Student: The target is an immunoglobulin V-set domain-containing protein from Cyprinus carpio carpio: MEGESVTLNTDVTEIHKHDDILWKYGAEKSLIAKINQETGNSSTYDVPDGRFRDRLKLDDQTGSLTITNITTQHAGLYEVKIAAAKLSSKTFILSVFQRGQCLE

The starting antibody Fv, numbered sequentially along each chain, is: VH: EVQLQQSGAELVRPGALVKLSCKASGFSITDYDMHWVKQRPEQGLEWIGRIYAGSGSIIYDPKFQGKASITADTSSNTAYLQLSSLTSEDTAVYYCARALRLTTTGAMGYWGQGTSVTVSS VL: DIQMTQSPASLSVSVGETVTITCRASENINDYLAWYQQKQGKSPQLLVYAGDFLEDGVPSRFSGSGSGTQYSLKINSLQSEDFGNYYCQHAKAGEIMTFGGGTKLEIK

In silico complex, binder last:
Amino acid sequence: MEGESVTLNTDVTEIHKHDDILWKYGAEKSLIAKINQETGNSSTYDVPDGRFRDRLKLDDQTGSLTITNITTQHAGLYEVKIAAAKLSSKTFILSVFQRGQCLE
Amino acid sequence: EVQLQQSGAELVRPGALVKLSCKASGFSITDYDMHWVKQRPEQGLEWIGRIYAGSGSIIYDPKFQGKASITADTSSNTAYLQLSSLTSEDTAVYYCARALRLTTTGAMGYWGQGTSVTVSS
Amino acid sequence: DIQMTQSPASLSVSVGETVTITCRASENINDYLAWYQQKQGKSPQLLVYAGDFLEDGVPSRFSGSGSGTQYSLKINSLQSEDFGNYYCQHAKAGEIMTFGGGTKLEIK
């Protein structure tokens, strides 16, 4: 729903020391988030129009991505890739709806 | 903090043997693959092989079997590359590198400064 | 052994342009591919691993893509410090880790 937060779950209970997480968005597969578990560093990234500025949060234990204050501009394809004992990926399709008289 | 310090330049004659060293600091070489890479003047990178000192496992590119011998000394935290029966084709810079992760991705995230070996008659 | 064919061998471009370098593997390498940058007289530096994971400290104008046998490194809005040599590599632990032939990126 527009204005809410949504969490895209990796379904991983715990990320291990040498695991890395990568989140990509859209048809251009833009990098929007990553985790380097060895150093404990995580980063989020925006796309050129600024739609993700201050709206992305990563869960340090699972690598799940939360998008806050969502709008219809955040709809689309999301992909997480996990580099662990082997490489794996998961794809999400986010749909965002406006509620009738809802403003902002 | 991760550093790989390689031994100094070598000028050697054909047929000789040379042993290059790569001293690691900031991590234990028993925990990561240690790689060796050759680069001839004005040419690209060639992977020689790697050692995982934790198990003693060594893998060579077939092109370097019989030429290269990779070893490690865990007490000094140092990896070694020995090159035998040197020819002019062995004139190159030799790099050591550490794997970025203890996972299957294999990429080499930390590199030594390189050791120049010149084989001249 | 897996053969890595990298193209182009050299490229002359201006600052601000977008560059794509390609790498073809002789068989499916399942995204086990790394990209390195080497500036004149320096050691190589890792840019991308596992196909599209960006190493810490590497600017986001660099991106990796591809799957199977075909991989690319893209540099958006080229900067003066990006000139140098680029190498792809089949990079999977426990296997022979072949490099591509390299791409020399020069200022026009």
């Amino acid at each position: 729903m527009e204005g809410e937060s949504v969490t895209l779950n990796t379904d991983v209970t715990e990320i291990h020391k040498h695991d890395d997480i990568l989140w990509k968005y859209g048809a251009e597969k833009s990098l929007i988030a990553k985790i380097n578990q060895e150093t404990g560093n995580s980063s989020t990234y925006d796309v050129p129009d600024g739609r993700f500025r201050d709206r992305l949060k990563l869960d340090d234990q699972t690598g799940s991505l939360t998008i806050t204050n969502i709008t219809t501009q955040h709809a689309g394809l999301y992909e997480v890739k996990i580099a662990a004992a082997k490489l794996s990926s998961k794809t999400f399709i986010l749909s965002v709806f406006q509620r009738g008289q809802c403003l902002e | 903090e991760v550093q790989l310090q390689q031994s100094g330049a070598e000028l050697v004659r054909p047929g000789a043997l040379v042993k290059l060293s790569c001293k690691a600091s900031g991590f234990s070489i028993t925990d990561y693959d240690m790689h060796w890479v050759k680069q001839r003047p004005e040419q690209g990178l060639e992977w020689i092989g790697r050692i995982y000192a934790g198990s003693g496992s060594i893998i060579y590119d077939p092109k370097f079997q019989g030429k290269a011998s990779i070893t490690a000394d865990t007490s000094s935290n140092t990896a070694y590359l020995q090159l035998s029966s040197l020819t002019s084709e062995d004139t190159a810079v030799y790099y050591c590198a550490r794997a970025l992760r203890l996972t299957t991705t294999g990429a080499m995230g930390y590199w030594g400064q390189g050791t120049s070996v010149t084989v001249s008659s | 052994d897996i053969q890595m064919t990298q193209s182009p061998a050299s490229l002359s471009v201006s600052v601000g342009e977008t560059v794509t370098i390609t790498c073809r593997a002789s068989e499916n390498i399942n995204d086990y591919l790394a990209w390195y940058q080497q500036k004149q007289g320096k050691s190589p530096q890792l840019l991308v691993y596992a196909g599209d994971f960006l190493e810490d400290g590497v600017p986001s104008r660099f991106s990796g893509s591809g799957s199977g046998t075909q991989y690319s490194l893209k540099i958006n809005s080229l900067q003066s410090e990006d000139f140098g040599n680029y190498y792809c590599q089949h990079a999977k632990a426990g296997e022979i880790m072949t490099f591509g032939g390299g791409t020399k990126l020069e200022i026009k």

Tutor: All structures and outcomes here are computed, with each effect drawn from comparing predicted interfaces rather than from measurement.

Student: Would VH R98N with VH T104L alter binding relative to the starting design?

Tutor: Yes, predicted binding is weaker. VH Arg98 forms a salt bridge with target Glu38, and VH Thr104 hydrogen-bonds to the backbone of target Ala85. Asparagine lacks the charge and leucine the hydroxyl, so either could explain why the candidate has no reliable pose.

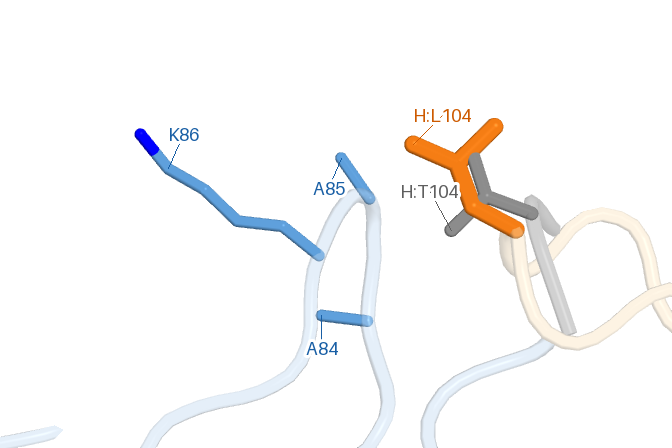
VH T104L beside target Ala84, Ala85 and Lys86, with the old side chain gray, the new one orange and target residues blue. Only one of the repeated predictions is pictured each time, with dashes for its possible hydrogen bonds; the discussion ignores those that don't recur across predictions.

Student: Which binds more tightly, the incumbent or a candidate with VH A99P and L102R?

Tutor: Neither; they are predicted to be about equivalent. In CDR-H3, position 99 makes no lasting contact either way, and Arg102 gives up leucine's packing against target His18. The VH Arg98 bridge and VH Tyr32's contact with His18 also go, so these contacts may be dispensable. The starting design stays.

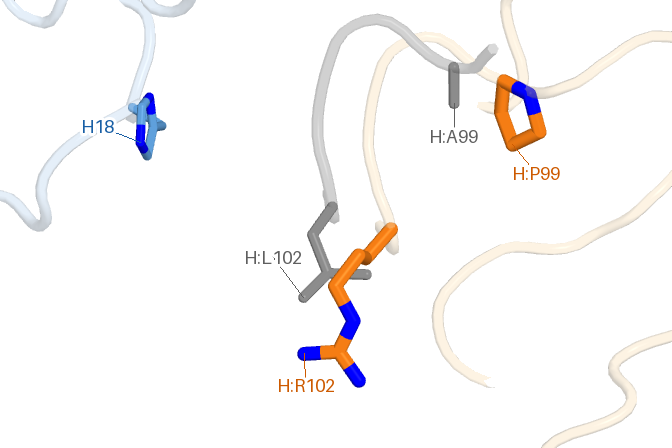
VH L102R and A99P, with target His18.

Student: Should VH R101Y with VL Y49W bind worse than the incumbent?

Tutor: Yes, it is expected to, and its placement is uncertain. VH Arg101 bridges target Asp20 and Glu38, hydrogen-bonds to Asn36 and rests against His18. Neutral tyrosine cannot replace those salt bridges. Tryptophan also removes the hydroxyl of framework residue VL Tyr49, which hydrogen-bonds to target Asp20, so either change may be responsible.

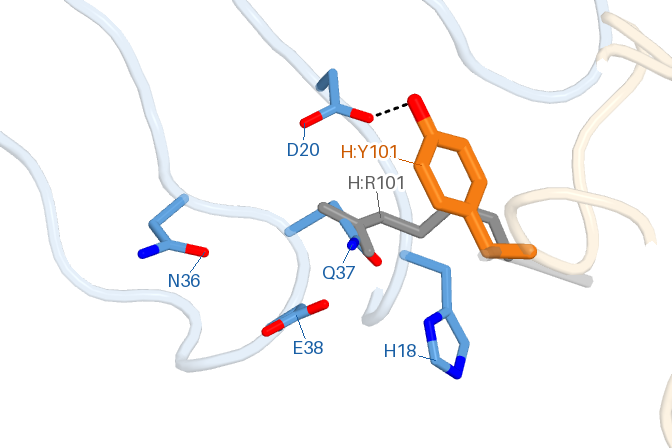
VH R101Y among target His18, Asp20, Asn36 and Glu38.

Student: How does VL E55V affect the bound state?

Tutor: It is predicted to stabilise it, and this candidate becomes the incumbent. In CDR-L2, Glu55 only grazes target Lys34, and valine makes no regular contact. Neighbouring VL Leu54 even loses its backbone hydrogen bond to that lysine, so the contacts don't explain the gain.

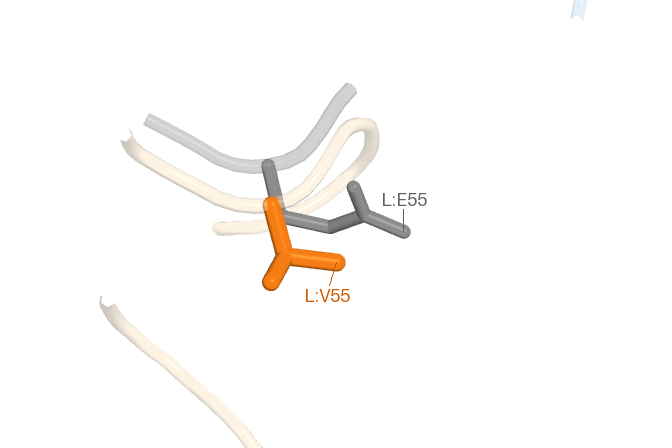
VL E55V, with no target residue close enough to draw.

Student: Would VL F53T make any difference to binding?

Tutor: Yes, predicted binding is far weaker, with no dependable pose. The ring of VL Phe53 lies across target Asp20, Ile21, Leu22, Lys81 and Ala83. Threonine is probably too small and polar to cover that strand surface.

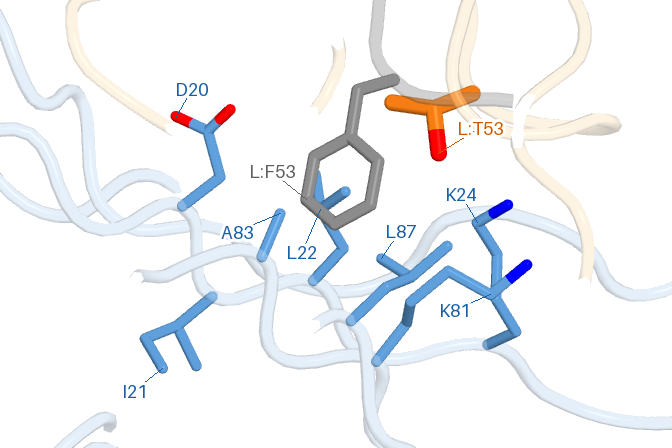
VL F53T facing target Asp20, Ile21, Leu22, Lys81 and Ala83.

Student: Compare VH R101Y plus VL Y49N with the incumbent. Which holds more tightly?

Tutor: The incumbent, by a wide predicted margin; the candidate finds no settled position. VH Arg101's salt bridges are again impossible, and asparagine is probably too short to reach target Asp20 as VL Tyr49 does. Both candidates with this arginine replaced disturb two partners of Asp20, so neither isolates a cause.

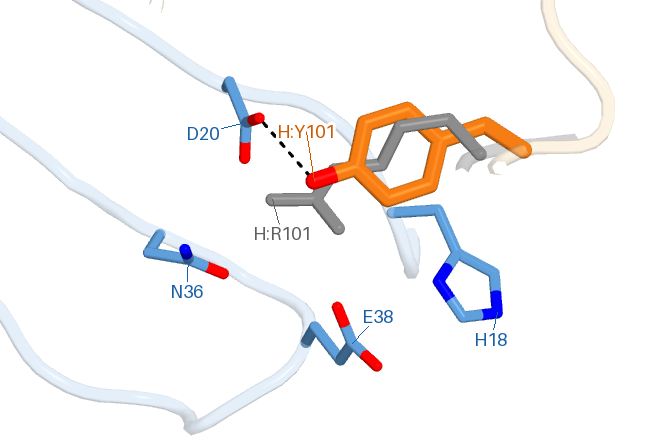
VH R101Y near target His18, Asp20, Asn36 and Glu38.

Student: Should we expect worse binding from VH L100E with VL F53W?

Tutor: Yes, much worse, and no trustworthy pose emerges. VH Leu100 only brushes target His18 and Glu38, and a glutamate there might repel the latter. Tryptophan may be too bulky for the patch VL Phe53 covers. Their effects cannot be separated.

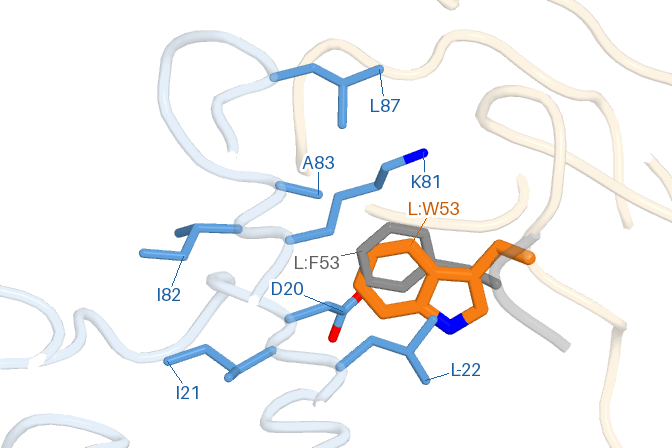
VL F53W beside target Asp20, Ile21, Leu22, Lys81 and Ala83.

Student: What do VH Y32S and VL D31Y do to the complex?

Tutor: They are predicted to destabilise it greatly, leaving its arrangement uncertain. In the incumbent, VH Tyr32 leans on target His18, and VL Asp31 in CDR-L1 forms a salt bridge with target Lys81. The changes remove the ring and the charge. Since that His18 contact disappears earlier at little apparent cost, I suspect the bridge matters more.

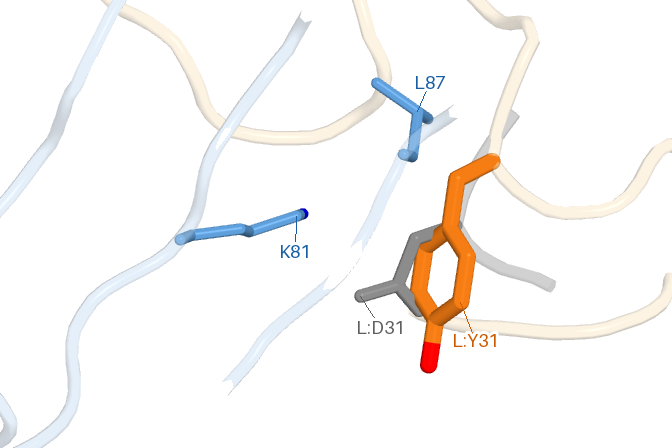
VL D31Y, with target Lys81 and Leu87.

Student: Would VH L102D bind any differently?

Tutor: Yes, more weakly in the prediction. Leucine packs against target His18, whereas aspartate hardly reaches it, and VH Thr103 exchanges its His18 contact for new ones with target Ala84 and Ala85. Arginine also loses the packing without an overall penalty, so negative charge near target Asp20 and Glu38 may be the problem.

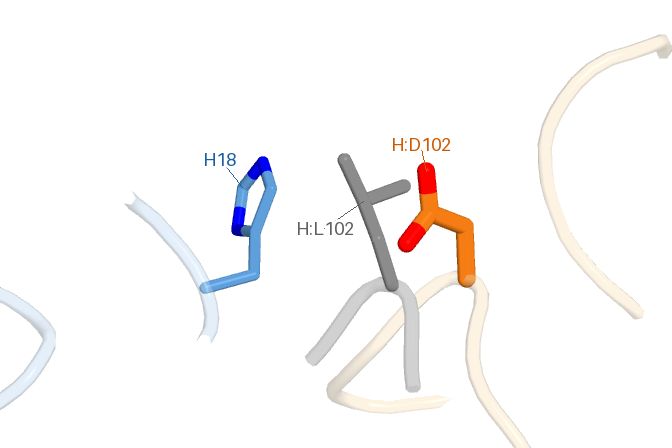
VH L102D next to target His18.

Student: Which is tighter, the incumbent or a candidate with VH A99P and L102P?

Tutor: The candidate is predicted to be, and it becomes the incumbent. VH Pro99 has no persistent contact, while Pro102 keeps the packing against target His18. VH Thr103 leaves His18, and VH Thr104 gains a backbone-to-backbone hydrogen bond with target Ala85. Prolines restrict backbone motion and may hold CDR-H3 in a suitable shape, though neither earns the credit alone.

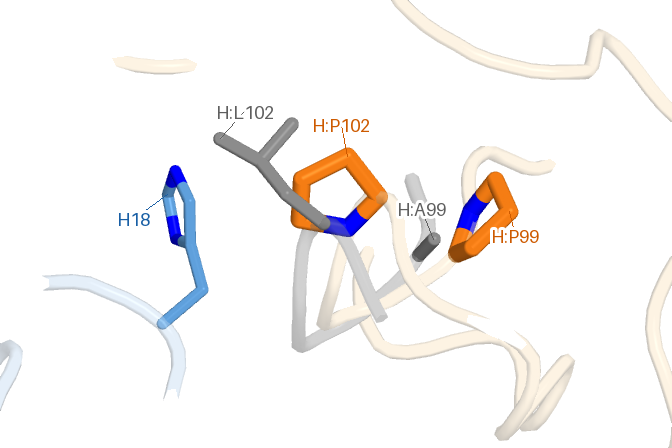
VH L102P and A99P, with target His18.

Student: Should VL D31R with VL D56E bind worse?

Tutor: Yes, far worse, by prediction. VL Arg31 replaces the bridge to target Lys81 with a nearby like charge, and VL Ala50 loses its backbone hydrogen bond to that lysine. Compared with aspartate, VL Glu56 keeps hydrogen bonds to target Asn36 and Asn41, loses one to Thr39 and gains a bridge to Lys34. Repulsion at Lys81 seems the likelier cause.

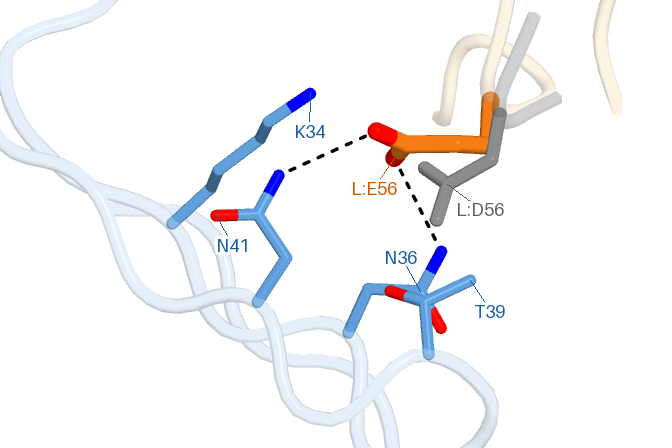
VL D56E among target Lys34, Asn36, Thr39 and Asn41.

Student: How would you describe the impact of VL Y32F with VL F53T?

Tutor: The modelled complex is strongly destabilised, with no credible pose. VL Tyr32 packs against target Leu87 and hydrogen-bonds to its backbone, a bond phenylalanine's side chain cannot make. But F53T alone is already very damaging, so this says little about the hydroxyl.

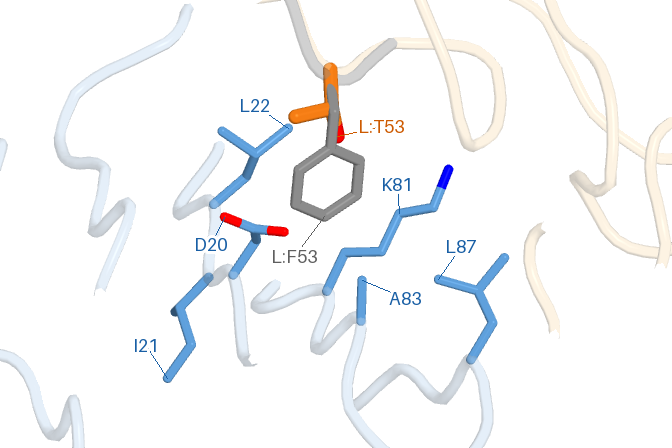
VL F53T laid onto the earlier design's pose, with target Asp20, Ile21, Leu22, Lys81 and Ala83.

Student: Would VL D52T alter binding?

Tutor: Yes, it is expected to weaken it. VL Asp52 bridges target Lys24 and Lys81, while threonine keeps only a hydrogen bond to Lys24. Lys81 also loses VL Asp31's packing and VL Ala50's hydrogen bond, suggesting that the negative charge helps hold it in place.

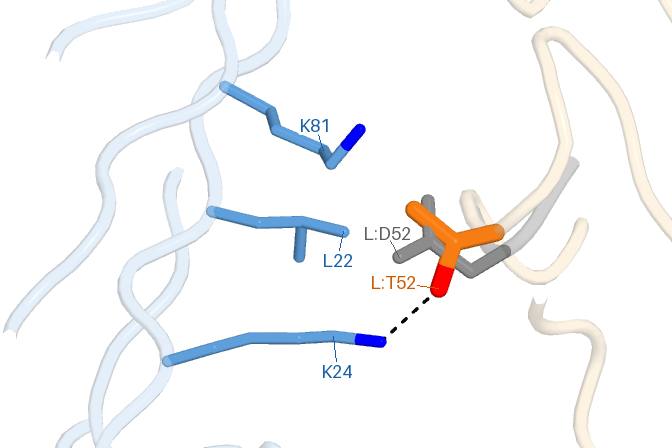
VL D52T, with target Leu22, Lys24 and Lys81.

Student: Between the incumbent and VH P102Q with T105V, which binds more tightly?

Tutor: The predictions favor the incumbent. VH Gln102 gives up proline's packing on target His18, as well as its rigidity. VH position 105 stays marginal, skimming target Ala83 as threonine and Leu87 as valine, so position 102 is the more plausible cause.

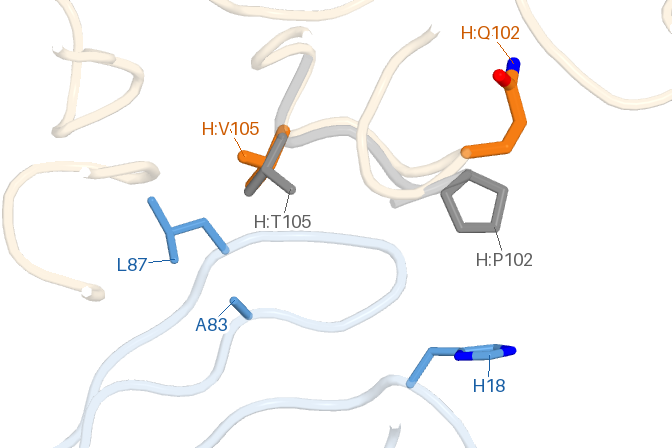
VH T105V and P102Q, with target His18, Ala83 and Leu87.

Student: Should VH P102L with T104P bind worse than the incumbent?

Tutor: Yes, predicted binding is far worse. VH Leu102 retains the packing on target His18 and adds a backbone hydrogen bond. VH Pro104, however, loses both of threonine's hydrogen bonds to target Ala85 and its packing on Lys86. Proline has neither a hydroxyl nor a backbone NH, which probably outweighs the added contacts.

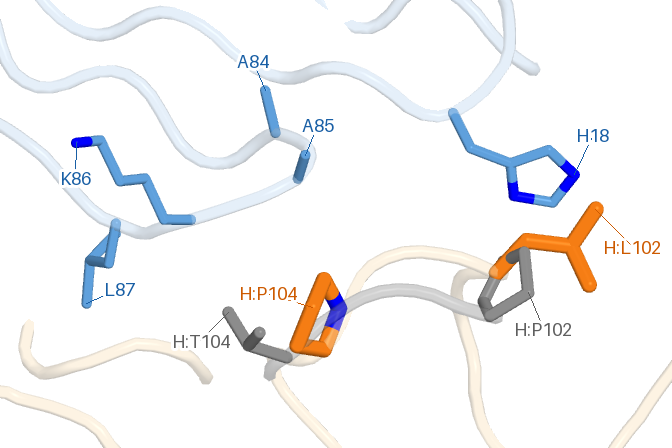
VH T104P and P102L, with target His18, Ala85 and Lys86.

Student: What is the effect of VH T105V with VL N30D on the bound state?

Tutor: It is predicted to be more stable, making this candidate the incumbent. Before and after, VH position 105 only skims target Ala83, and VL position 30 only skims target Leu87. Extra negative charge might suit the nearby target lysines, but the contacts don't account for the gain or assign it to either change.

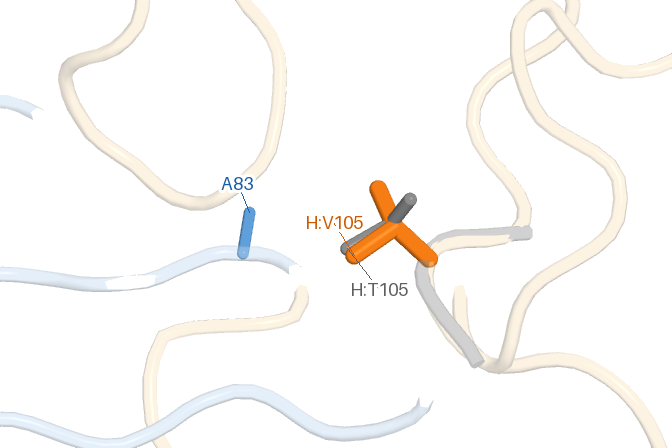
VH T105V beside target Ala83.

Student: Which design is best overall?

Tutor: That one, carrying VH A99P, L102P and T105V with VL N30D and E55V. It has a confidently modelled interface and is predicted to bind far better than the start: VH: EVQLQQSGAELVRPGALVKLSCKASGFSITDYDMHWVKQRPEQGLEWIGRIYAGSGSIIYDPKFQGKASITADTSSNTAYLQLSSLTSEDTAVYYCARPLRPTTVGAMGYWGQGTSVTVSS VL: DIQMTQSPASLSVSVGETVTITCRASENIDDYLAWYQQKQGKSPQLLVYAGDFLVDGVPSRFSGSGSGTQYSLKINSLQSEDFGNYYCQHAKAGEIMTFGGGTKLEIK

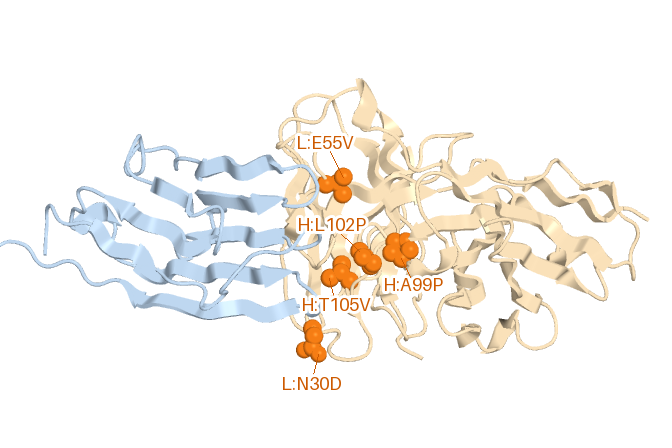
The whole final complex, with the target pale blue, the binder pale orange and side chains that differ from the start as orange spheres.

Student: So what does this target want from a binder?

Tutor: The predictions favor phenylalanine at VL 53 over the target's Leu22 patch and aspartate at VL 52 against Lys24 and Lys81. These have the clearest support, from single changes.

Paired changes suggest keeping VL Asp31 for target Lys81, VH Arg101 for target Asp20 and Glu38, VL Tyr49 for target Asp20, and VH Thr104 for the target's Ala85 backbone. They also favor prolines at VH 99 and 102 together. VL Tyr32 against target Leu87 and VL Asp56 near target Lys34 and Asn36 complete the modelled interface, though their separate worth is untested.

The predictions argue against a small polar residue at VL 53, a neutral one at VL 52, aspartate at VH 102 and, less certainly, positive charge facing target Lys81 or losing the hydrogen bonds at VH 104. They favor preserving these anchors while varying the residues around them.